Mutations in a minibinder against the putative methyltransferase YcgJ

The site on YcgJ, a putative bacterial methyltransferase, poses a problem of mixed chemistry. Acidic and basic side chains lie among nonpolar patches and glycine-containing loops with accessible backbone. A binder has to cover the nonpolar surface while supplying partners for the polar groups it shields from water. All structures and effects described here are computed, and none rests on a binding measurement.

Target sequence: MNDRVYNHGIDRLRSPERIERLEVNKVVELCLNHKAINSVLDIGTGSGLFAEGFFKQNKKVAGIDLNPEMLAAAKKHLPEVQFEISRAESLPFDDNSFDLVFMGVIFHEVDDYMEAMQEAKRVAAKQVSILEFKYVEEEFGPPLKHRLREEFLRNLSEKVGFAEMQTVPLKNLVLYHFMK

Starting 64-residue binder: MKIADLLDKDAFRSFRRFLWDLDGPVGEEPSDEDFEDFFFSFNLVDEDFEFSEEDYEELRELLK

In silico complex, binder last:
Amino acid sequence: MNDRVYNHGIDRLRSPERIERLEVNKVVELCLNHKAINSVLDIGTGSGLFAEGFFKQNKKVAGIDLNPEMLAAAKKHLPEVQFEISRAESLPFDDNSFDLVFMGVIFHEVDDYMEAMQEAKRVAAKQVSILEFKYVEEEFGPPLKHRLREEFLRNLSEKVGFAEMQTVPLKNLVLYHFMK
Amino acid sequence: MKIADLLDKDAFRSFRRFLWDLDGPVGEEPSDEDFEDFFFSFNLVDEDFEFSEEDYEELRELLK
């Protein structure tokens, strides 16, 4: 009698099991380890899982996604958070309007890596953080061709003009910080 | 009509994202119910739609 609580529909993306697999609390803590982060934009927010993590840490949060079904689910759980339909490559926000711009397991799916990173840097006042799959062959998950090498992200960071890149390996994923 | 024909560009991106986000971090293959949950939750089929073995096989191939 141990059914999964969140095993139907889009709410499966908010399940305790997914929270554990993505290490949501640890990722949020690591992103906020710099005490000057007070506002967060969650790109590819989905059902709002990371947005909720930041919101519960008393941050001003906004989220964007291309999928209206995802945003409807996120808004149901987080009615105080601003959610908008947008592409990562063209953000509807002013320069430096968020201290942190976060992308959780979405960057490998963007249409244009350079445009998305340039927009994330433009909107971020202090930091961009990207959570992604490890670059390893696995039986399931994104095929290797959809995964991102650390060196690719480092080269992209240099081309876009970030001051520093930090790599934080996690249990299942990798967290990258890009400092303005 | 094959089940994959219901996945236009945006739906296919959502399909990859949903399935990879659920089980990808631990490398576990999706169950048949994972596929059904996606198609029902994203309104790609009616509530009484019945998936065949061929449907599940096709969907697994799309994630490789």
């Amino acid at each position: 009698m141990n059914d999964r609580v969140y095993n139907h529909g889009i709410d499966r993306l908010r399940s305790p099991e997914r929270i554990e697999r993505l290490e949501v609390n640890k990722v949020v803590e690591l992103c906020l380890n710099h005490k000057a982060i007070n506002s967060v934009l969650d790109i590819g927010t989905g059902s709002g899982l990371f947005a909720e993590g930041f919101f519960k840490q008393n941050k001003k949060v906004a989220g964007i996604d291309l999928n209206p079904e995802m945003l409807a689910a996120a808004k149901k759980h987080l009615p105080e958070v601003q959610f908008e339909i947008s592409r990562a490559e063209s953000l509807p926000f002013d320069d430096n309007s968020f201290d942190l711009v976060f992308m959780g397991v979405i960057f490998h799916e963007v249409d244009d890596y350079m445009e998305a990173m340039q927009e994330a840097k433009r909107v971020a006042a202090k930091q961009v953080s990207i959570l992604e799959f490890k670059y390893v062959e696995e039986e399931f998950g994104p095929p290797l061709k959809h995964r991102l090498r650390e060196e690719f992200l480092r080269n992209l960071s240099e081309k876009v003009g970030f001051a520093e890149m930090q790599t934080v390996p996690l249990k299942n994923l990798v967290l990258y910080h890009f400092m303005k | 009509m094959k089940i994959a024909d219901l996945l236009d560009k945006d739906a296919f991106r959502s399909f990859r994202r949903f399935l990879w986000d659920l089980d990808g971090p631990v490398g576990e293959e999706p169950s048949d119910e994972d596929f059904e949950d996606f198609f029902f939750s994203f309104n790609l089929v009616d509530e009484d739609f019945e998936f065949s073995e061929e449907d599940y096989e096709e969907l697994r191939e799309l994630l490789k």

In the starting model, the binder meets the target mainly through helix 1, the following loop and helix 2. Each trial is compared with the template, meaning the best design up to that point.

Trial 1. Consider K9V, E28D and D34N, which together are predicted to hurt binding. The variant has no reliable docked position. In the template, binder D34 in helix 2 forms a salt bridge with target R12, while binder K9 and E28 only graze target D111 and F140, respectively. Neutral asparagine cannot keep the charge pair, a plausible cost that cannot be separated from the other mutations.

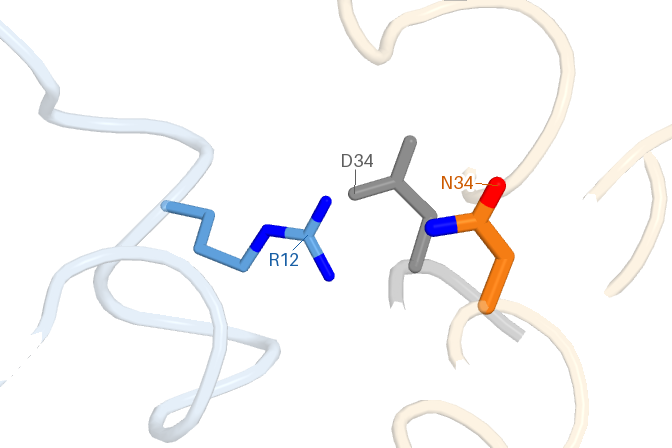
D34N beside target R12, with the old side chain gray, the new one orange and target residues blue, as in all close-ups. Dashes in these pictures mark polar contacts in a single prediction; the text follows the consensus of the predictions, so the two can differ.

Trial 2. When introduced into the binder's loop, D23S, V26S and G27S leave predicted binding about the same. Position 26 gives up its packing against target R21, and the serines only skim target E139 or F140. Binder W20 loses a hydrogen bond to the target's G141 backbone, while binder S41 gains contact with target I10. This stretch appears to tolerate small polar residues.

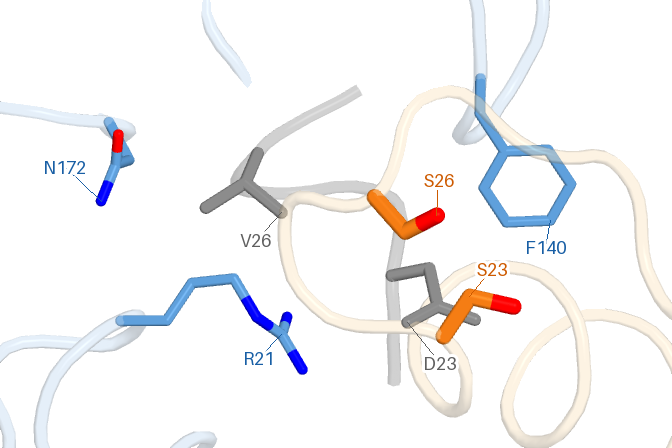
D23S and V26S with target R21, F140 and N172.

Trial 3. Grafting F18A onto the template greatly loosens its predicted grip. Binder F18, in helix 1, rests against target G9 and L13, whereas the alanine variant cannot be placed with confidence. A methyl group probably leaves too much of this nonpolar patch uncovered.

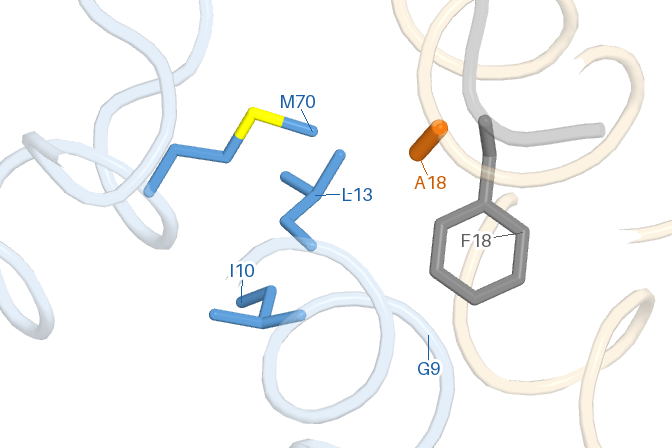
F18A with target G9, I10, L13 and M70.

Trial 4. Next come G24I, S41D and F42M, which together make little difference to predicted binding. In helix 2, binder S41 lies against target G9; the aspartate instead hydrogen-bonds to the backbone of target N7, G9 and I10. Binder M42 keeps the phenylalanine's contacts with target I10 and M70 but trades N67 for E69, and binder I24 stays peripheral. Binder D23 also approaches the like charge of target E17, so gains and losses may cancel.

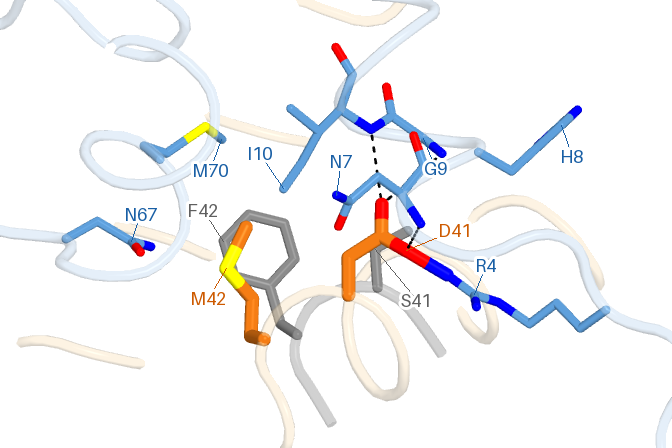
S41D and F42M with target N7, G9, I10, N67 and M70.

Trial 5. Introducing P30L, L63F and K64M impairs predicted binding. No dependable pose emerges. In the template, binder P30 in the loop lies against target F140, and binder L63 and K64 brush the target's F140–P143 segment. Losing proline's rigidity could unsettle the loop, but the changes at the chain's end may matter as much.

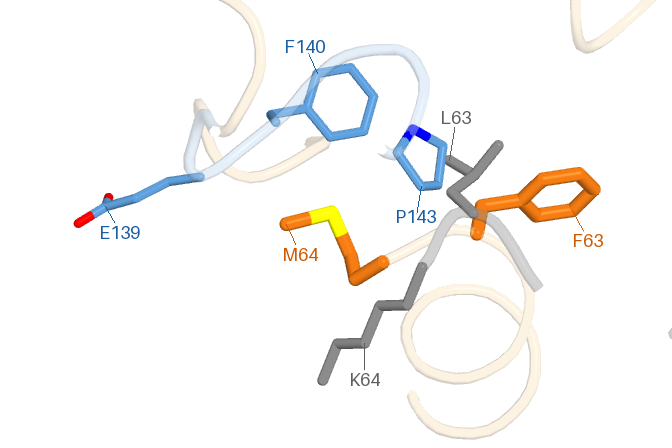
L63F and K64M, with the variant laid onto the earlier design's pose, beside target E139, F140 and P143.

Trial 6. Placing R17S on the template weakens its modelled hold. From helix 1, binder R17 forms a salt bridge with target D65, hydrogen-bonds to the G44 backbone and lies along I106. Serine does none of this and only grazes target E109, and binder W20 and L22 lose hydrogen bonds as well. The position appears to need arginine's combination of reach and positive charge.

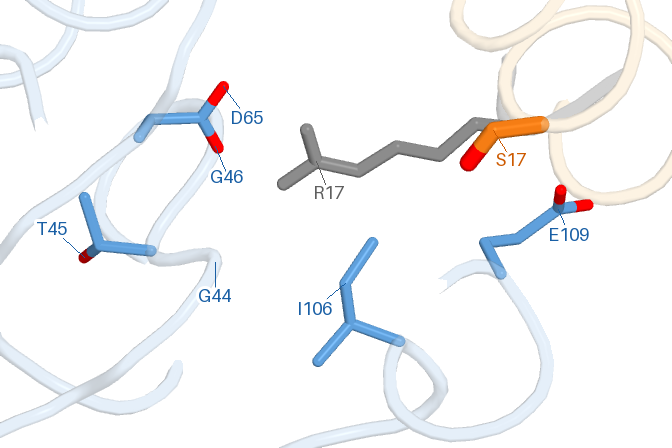
R17S with target G44, D65, I106 and E109.

Trial 7. Consider L63T, which is expected to hurt binding. Binder L63, in helix 3, has only glancing contact with target F140 and P143, and threonine makes no lasting contact. Binder W20 and L22 lose their hydrogen bonds to target G141 and R21, respectively. The effect may be indirect, since a shorter, β-branched residue could support the binder's fold less well.

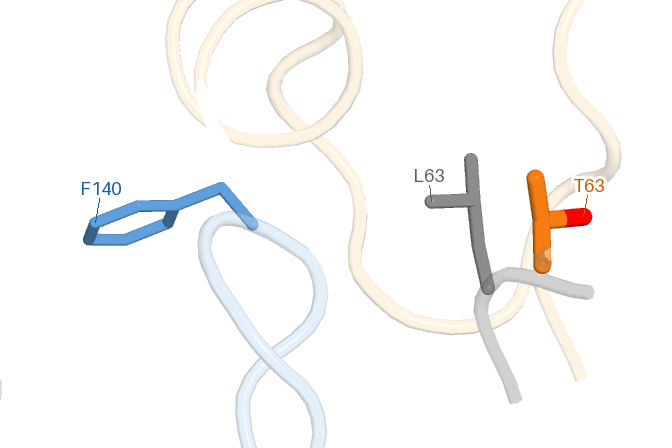
L63T with target F140.

Trial 8. When introduced into helix 1, F18I impairs predicted binding. Isoleucine retains the contacts with target G9 and L13 and adds M70, but the neighboring binder residues rearrange. Binder D21 moves its backbone hydrogen bond from target R18 to R21 and gains a salt bridge there, while binder W20 and L22 lose hydrogen bonds. With alanine also unfavorable, the patch seems to want both nonpolar bulk and a flat ring.

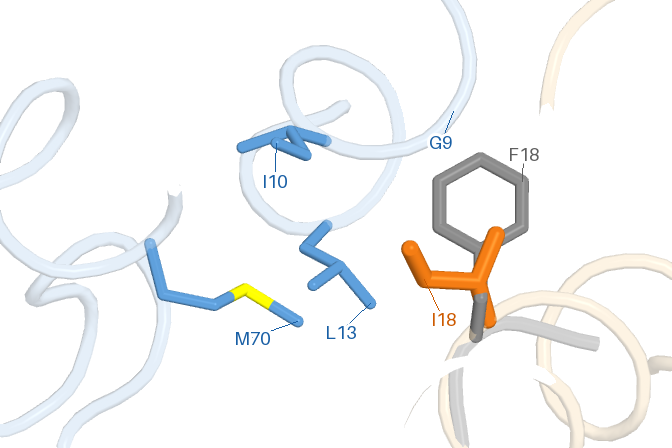
F18I with target G9, I10, L13 and M70.

Trial 9. Grafting V26K onto the template improves its predicted grip. The loop position leaves target R21 and now lightly touches target E139, whose charge may attract lysine, although no salt bridge forms. Binder D21 gains a salt bridge and a backbone hydrogen bond with target R21, and binder W20 now bonds to target G141 backbone to backbone. Similar D21 contacts appear with F18I, so they cannot be the whole explanation. V26K is carried forward.

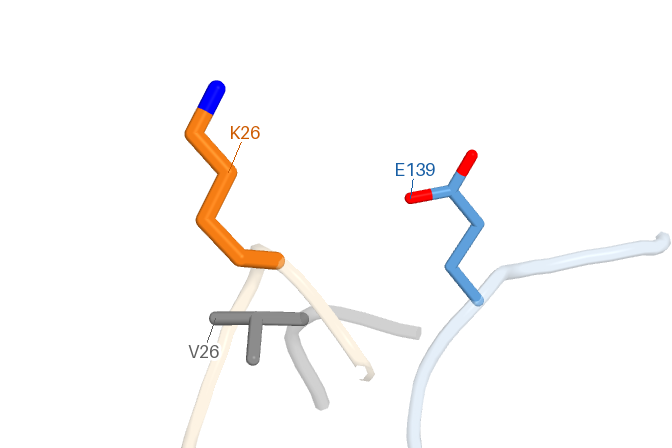
V26K, with the old binder laid onto the new pose, beside target E139.

Trial 10. The next mutation, R17H, is predicted to hurt binding severely. Histidine rests against target V105 and gives up arginine's contacts with G44, D65 and I106. Binder D37 also loses a hydrogen bond to the target's G9 backbone. Like serine, histidine is shorter than arginine and largely uncharged, and its rigid ring may be harder to accommodate.

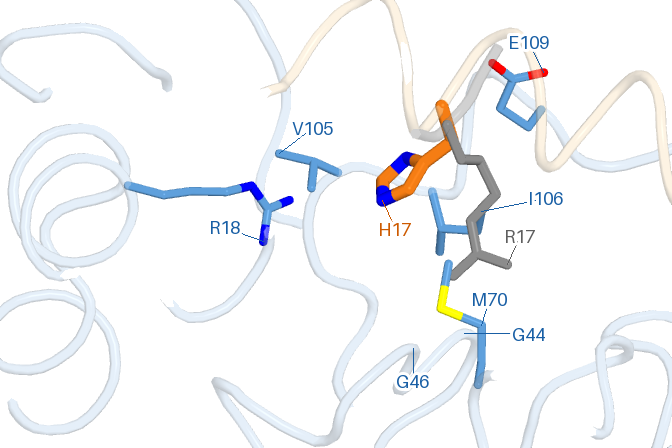
R17H with target G44, V105, I106 and E109.

Trial 11. Introduced together, R16Q, L22E and D37E sharply impair predicted binding. The complex has no trustworthy pose. In the template, binder R16 pairs with target E109, binder L22 leans on target R12, and binder D37 pairs with R12 while bonding to the target's G9 backbone. The mutations remove a charge, replace a nonpolar side chain with an acid and lengthen a carboxylate's reach; any could be responsible.

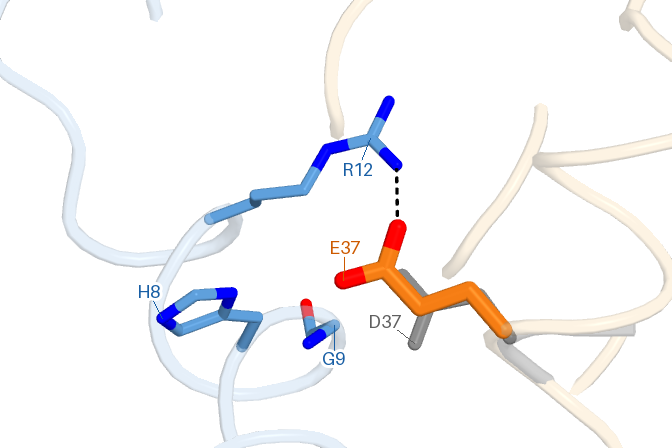
D37E with target H8, G9 and R12.

Trial 12. Adding A11E, D21G and G24I to the template tightens its modelled grip. At the end of helix 1, binder G21 gives up aspartate's salt bridges to target R18 and R21 but hydrogen-bonds to both through its backbone. Binder I24 settles against target F140, which glycine only grazed, and binder E11 makes no lasting target contact. Binder R17 also gains contact with target M70. A flexible helix end may help isoleucine cover the aromatic ring, since G24I brings no evident gain in trial 4, but no mutation is isolated. All three are carried forward.

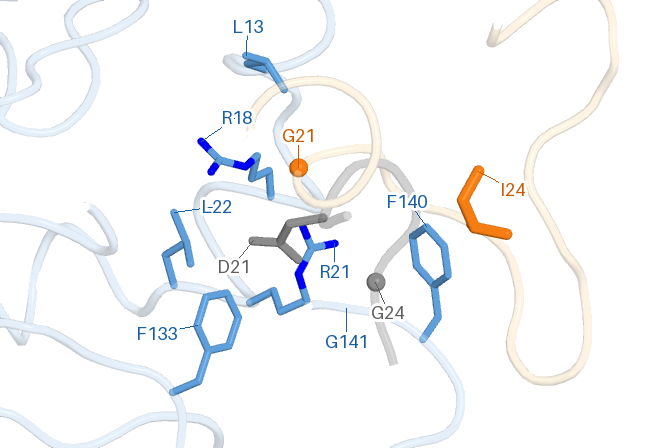
D21G and G24I with target R18, R21, F133 and F140.

Trial 13. Consider F18Y, S41E and F42M, a combination predicted to hurt binding severely. Each position keeps its packing partners, and binder Y18 adds a hydrogen bond to the target's G9 backbone. However, binder P30 leaves target F140, binder R17 leaves target M70, and binder R13 nears the like charge of target R87, which binder D10 now pairs with. The added hydroxyl or carboxylate may crowd the surface around G9, though the cause is unresolved.

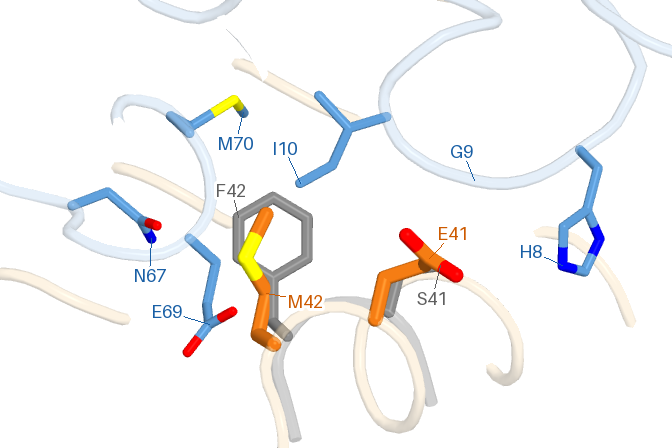
F42M and S41E with target G9, I10, N67, E69 and M70.

Trial 14. When introduced into helix 3, L63V impairs predicted binding. Leucine's faint contact with target P143 disappears, and binder D37 loses its contact with target H8 and its hydrogen bond to G9. Valine resembles threonine in shape but is nonpolar, so their shared penalty suggests a problem of size or branching more than polarity.

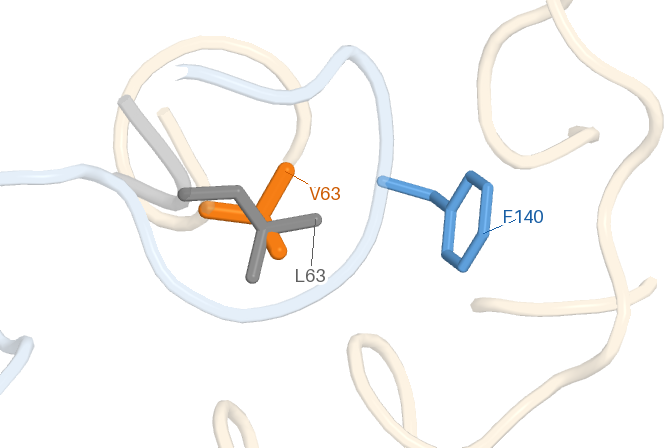
L63V with target F140.

Trial 15. Grafting F12E, D23G and F42M onto the template loosens its predicted grip. In this template, binder D23 forms a salt bridge with target R21 and hydrogen-bonds to S15 and the R18 backbone, despite lying near the acidic E17. Glycine keeps only a slight touch on R21. Binder position 12 has no stable target contact in either form, and binder M42 keeps the phenylalanine's partners. The lost polar network is a plausible but unconfirmed cause.

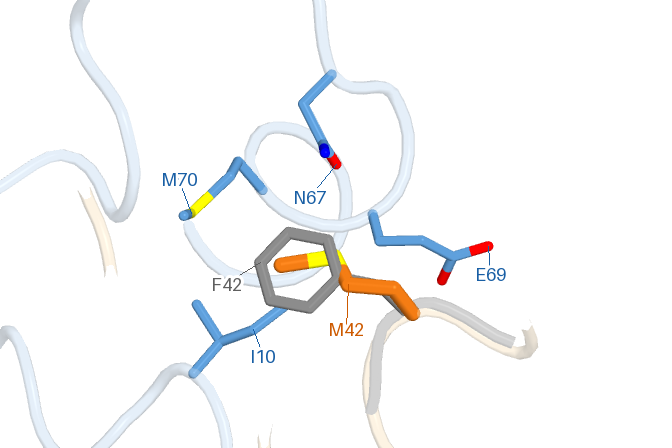
F42M with target I10, N67, E69 and M70.

Trial 16. Now consider F42M alone, which is predicted to hurt binding. Both side chains touch target I10, N67, E69 and M70, so the direct contacts do not explain the result, although binder R17 loses contact with M70. A rigid ring may fill this patch better than flexible methionine. The mutation could contribute to the losses in trials 13 and 15, and its companions may offset it in trial 4.

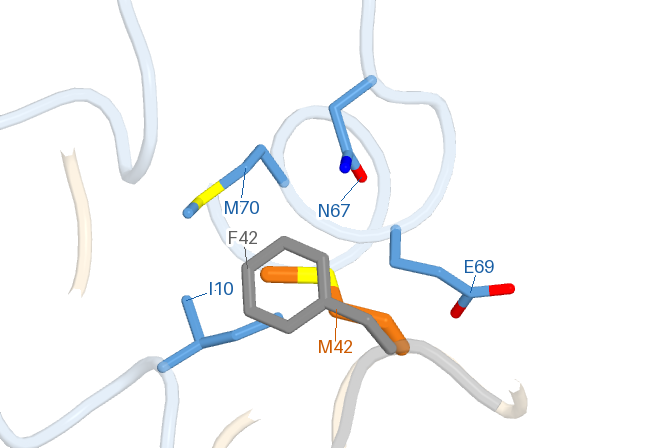
F42M alone with target I10, N67, E69 and M70.

Trial 17. Introducing N43P just after helix 2 impairs predicted binding. Binder N43 hydrogen-bonds to target E69, whereas proline merely rests against it, and binder F42 loses its own contact with E69. Proline has no hydrogen-bond donor and restricts the backbone, either of which could account for the loss.

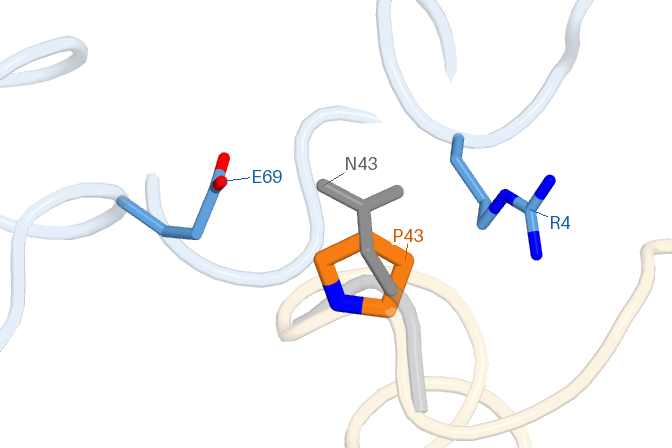
N43P with target R4 and E69.

The best design is that of trial 12, carrying A11E, D21G, G24I and V26K. Its interface is modelled with confidence, and it is predicted to bind far better than the starting binder.

Final sequence: MKIADLLDKDEFRSFRRFLWGLDIPKGEEPSDEDFEDFFFSFNLVDEDFEFSEEDYEELRELLK

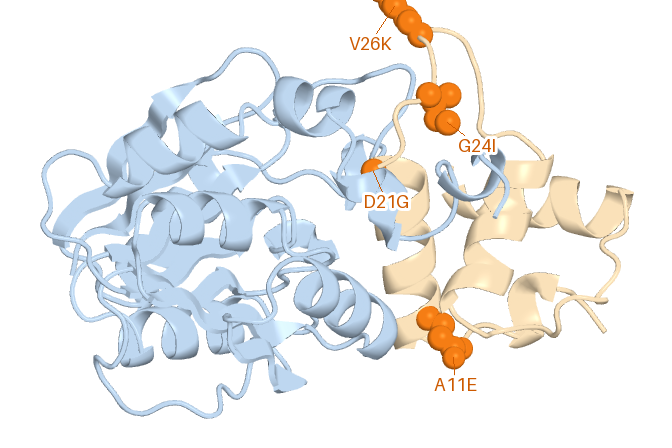
The final complex, with the target pale blue, the binder pale orange and side chains that differ from the start as orange spheres.

For this target, the predictions most clearly favor a long, positively charged arginine at binder position 17, reaching target D65 and G44. They also favor phenylalanine at binder position 18, over target G9 and L13, and at 42, over target I10 and M70. Binder N43 supplies a donor for target E69, and L63 is preferred despite its marginal contact. In the loop, they favor lysine at 26 and, as a combination with E11, glycine at 21 and isoleucine at 24 against target F140.

Other contacts in the final model are not tested individually. Binder W20 covers target F140–P143 and H146; binder K9, R13 and R16 pair with the target's acidic D111 or E109; and binder D23, D34 and D37 pair with target R21 or R12. The predictions argue against shortening the side chain at binder position 17, removing the rings at 18 or 42, placing proline at 43, or putting a small β-branched residue at 63.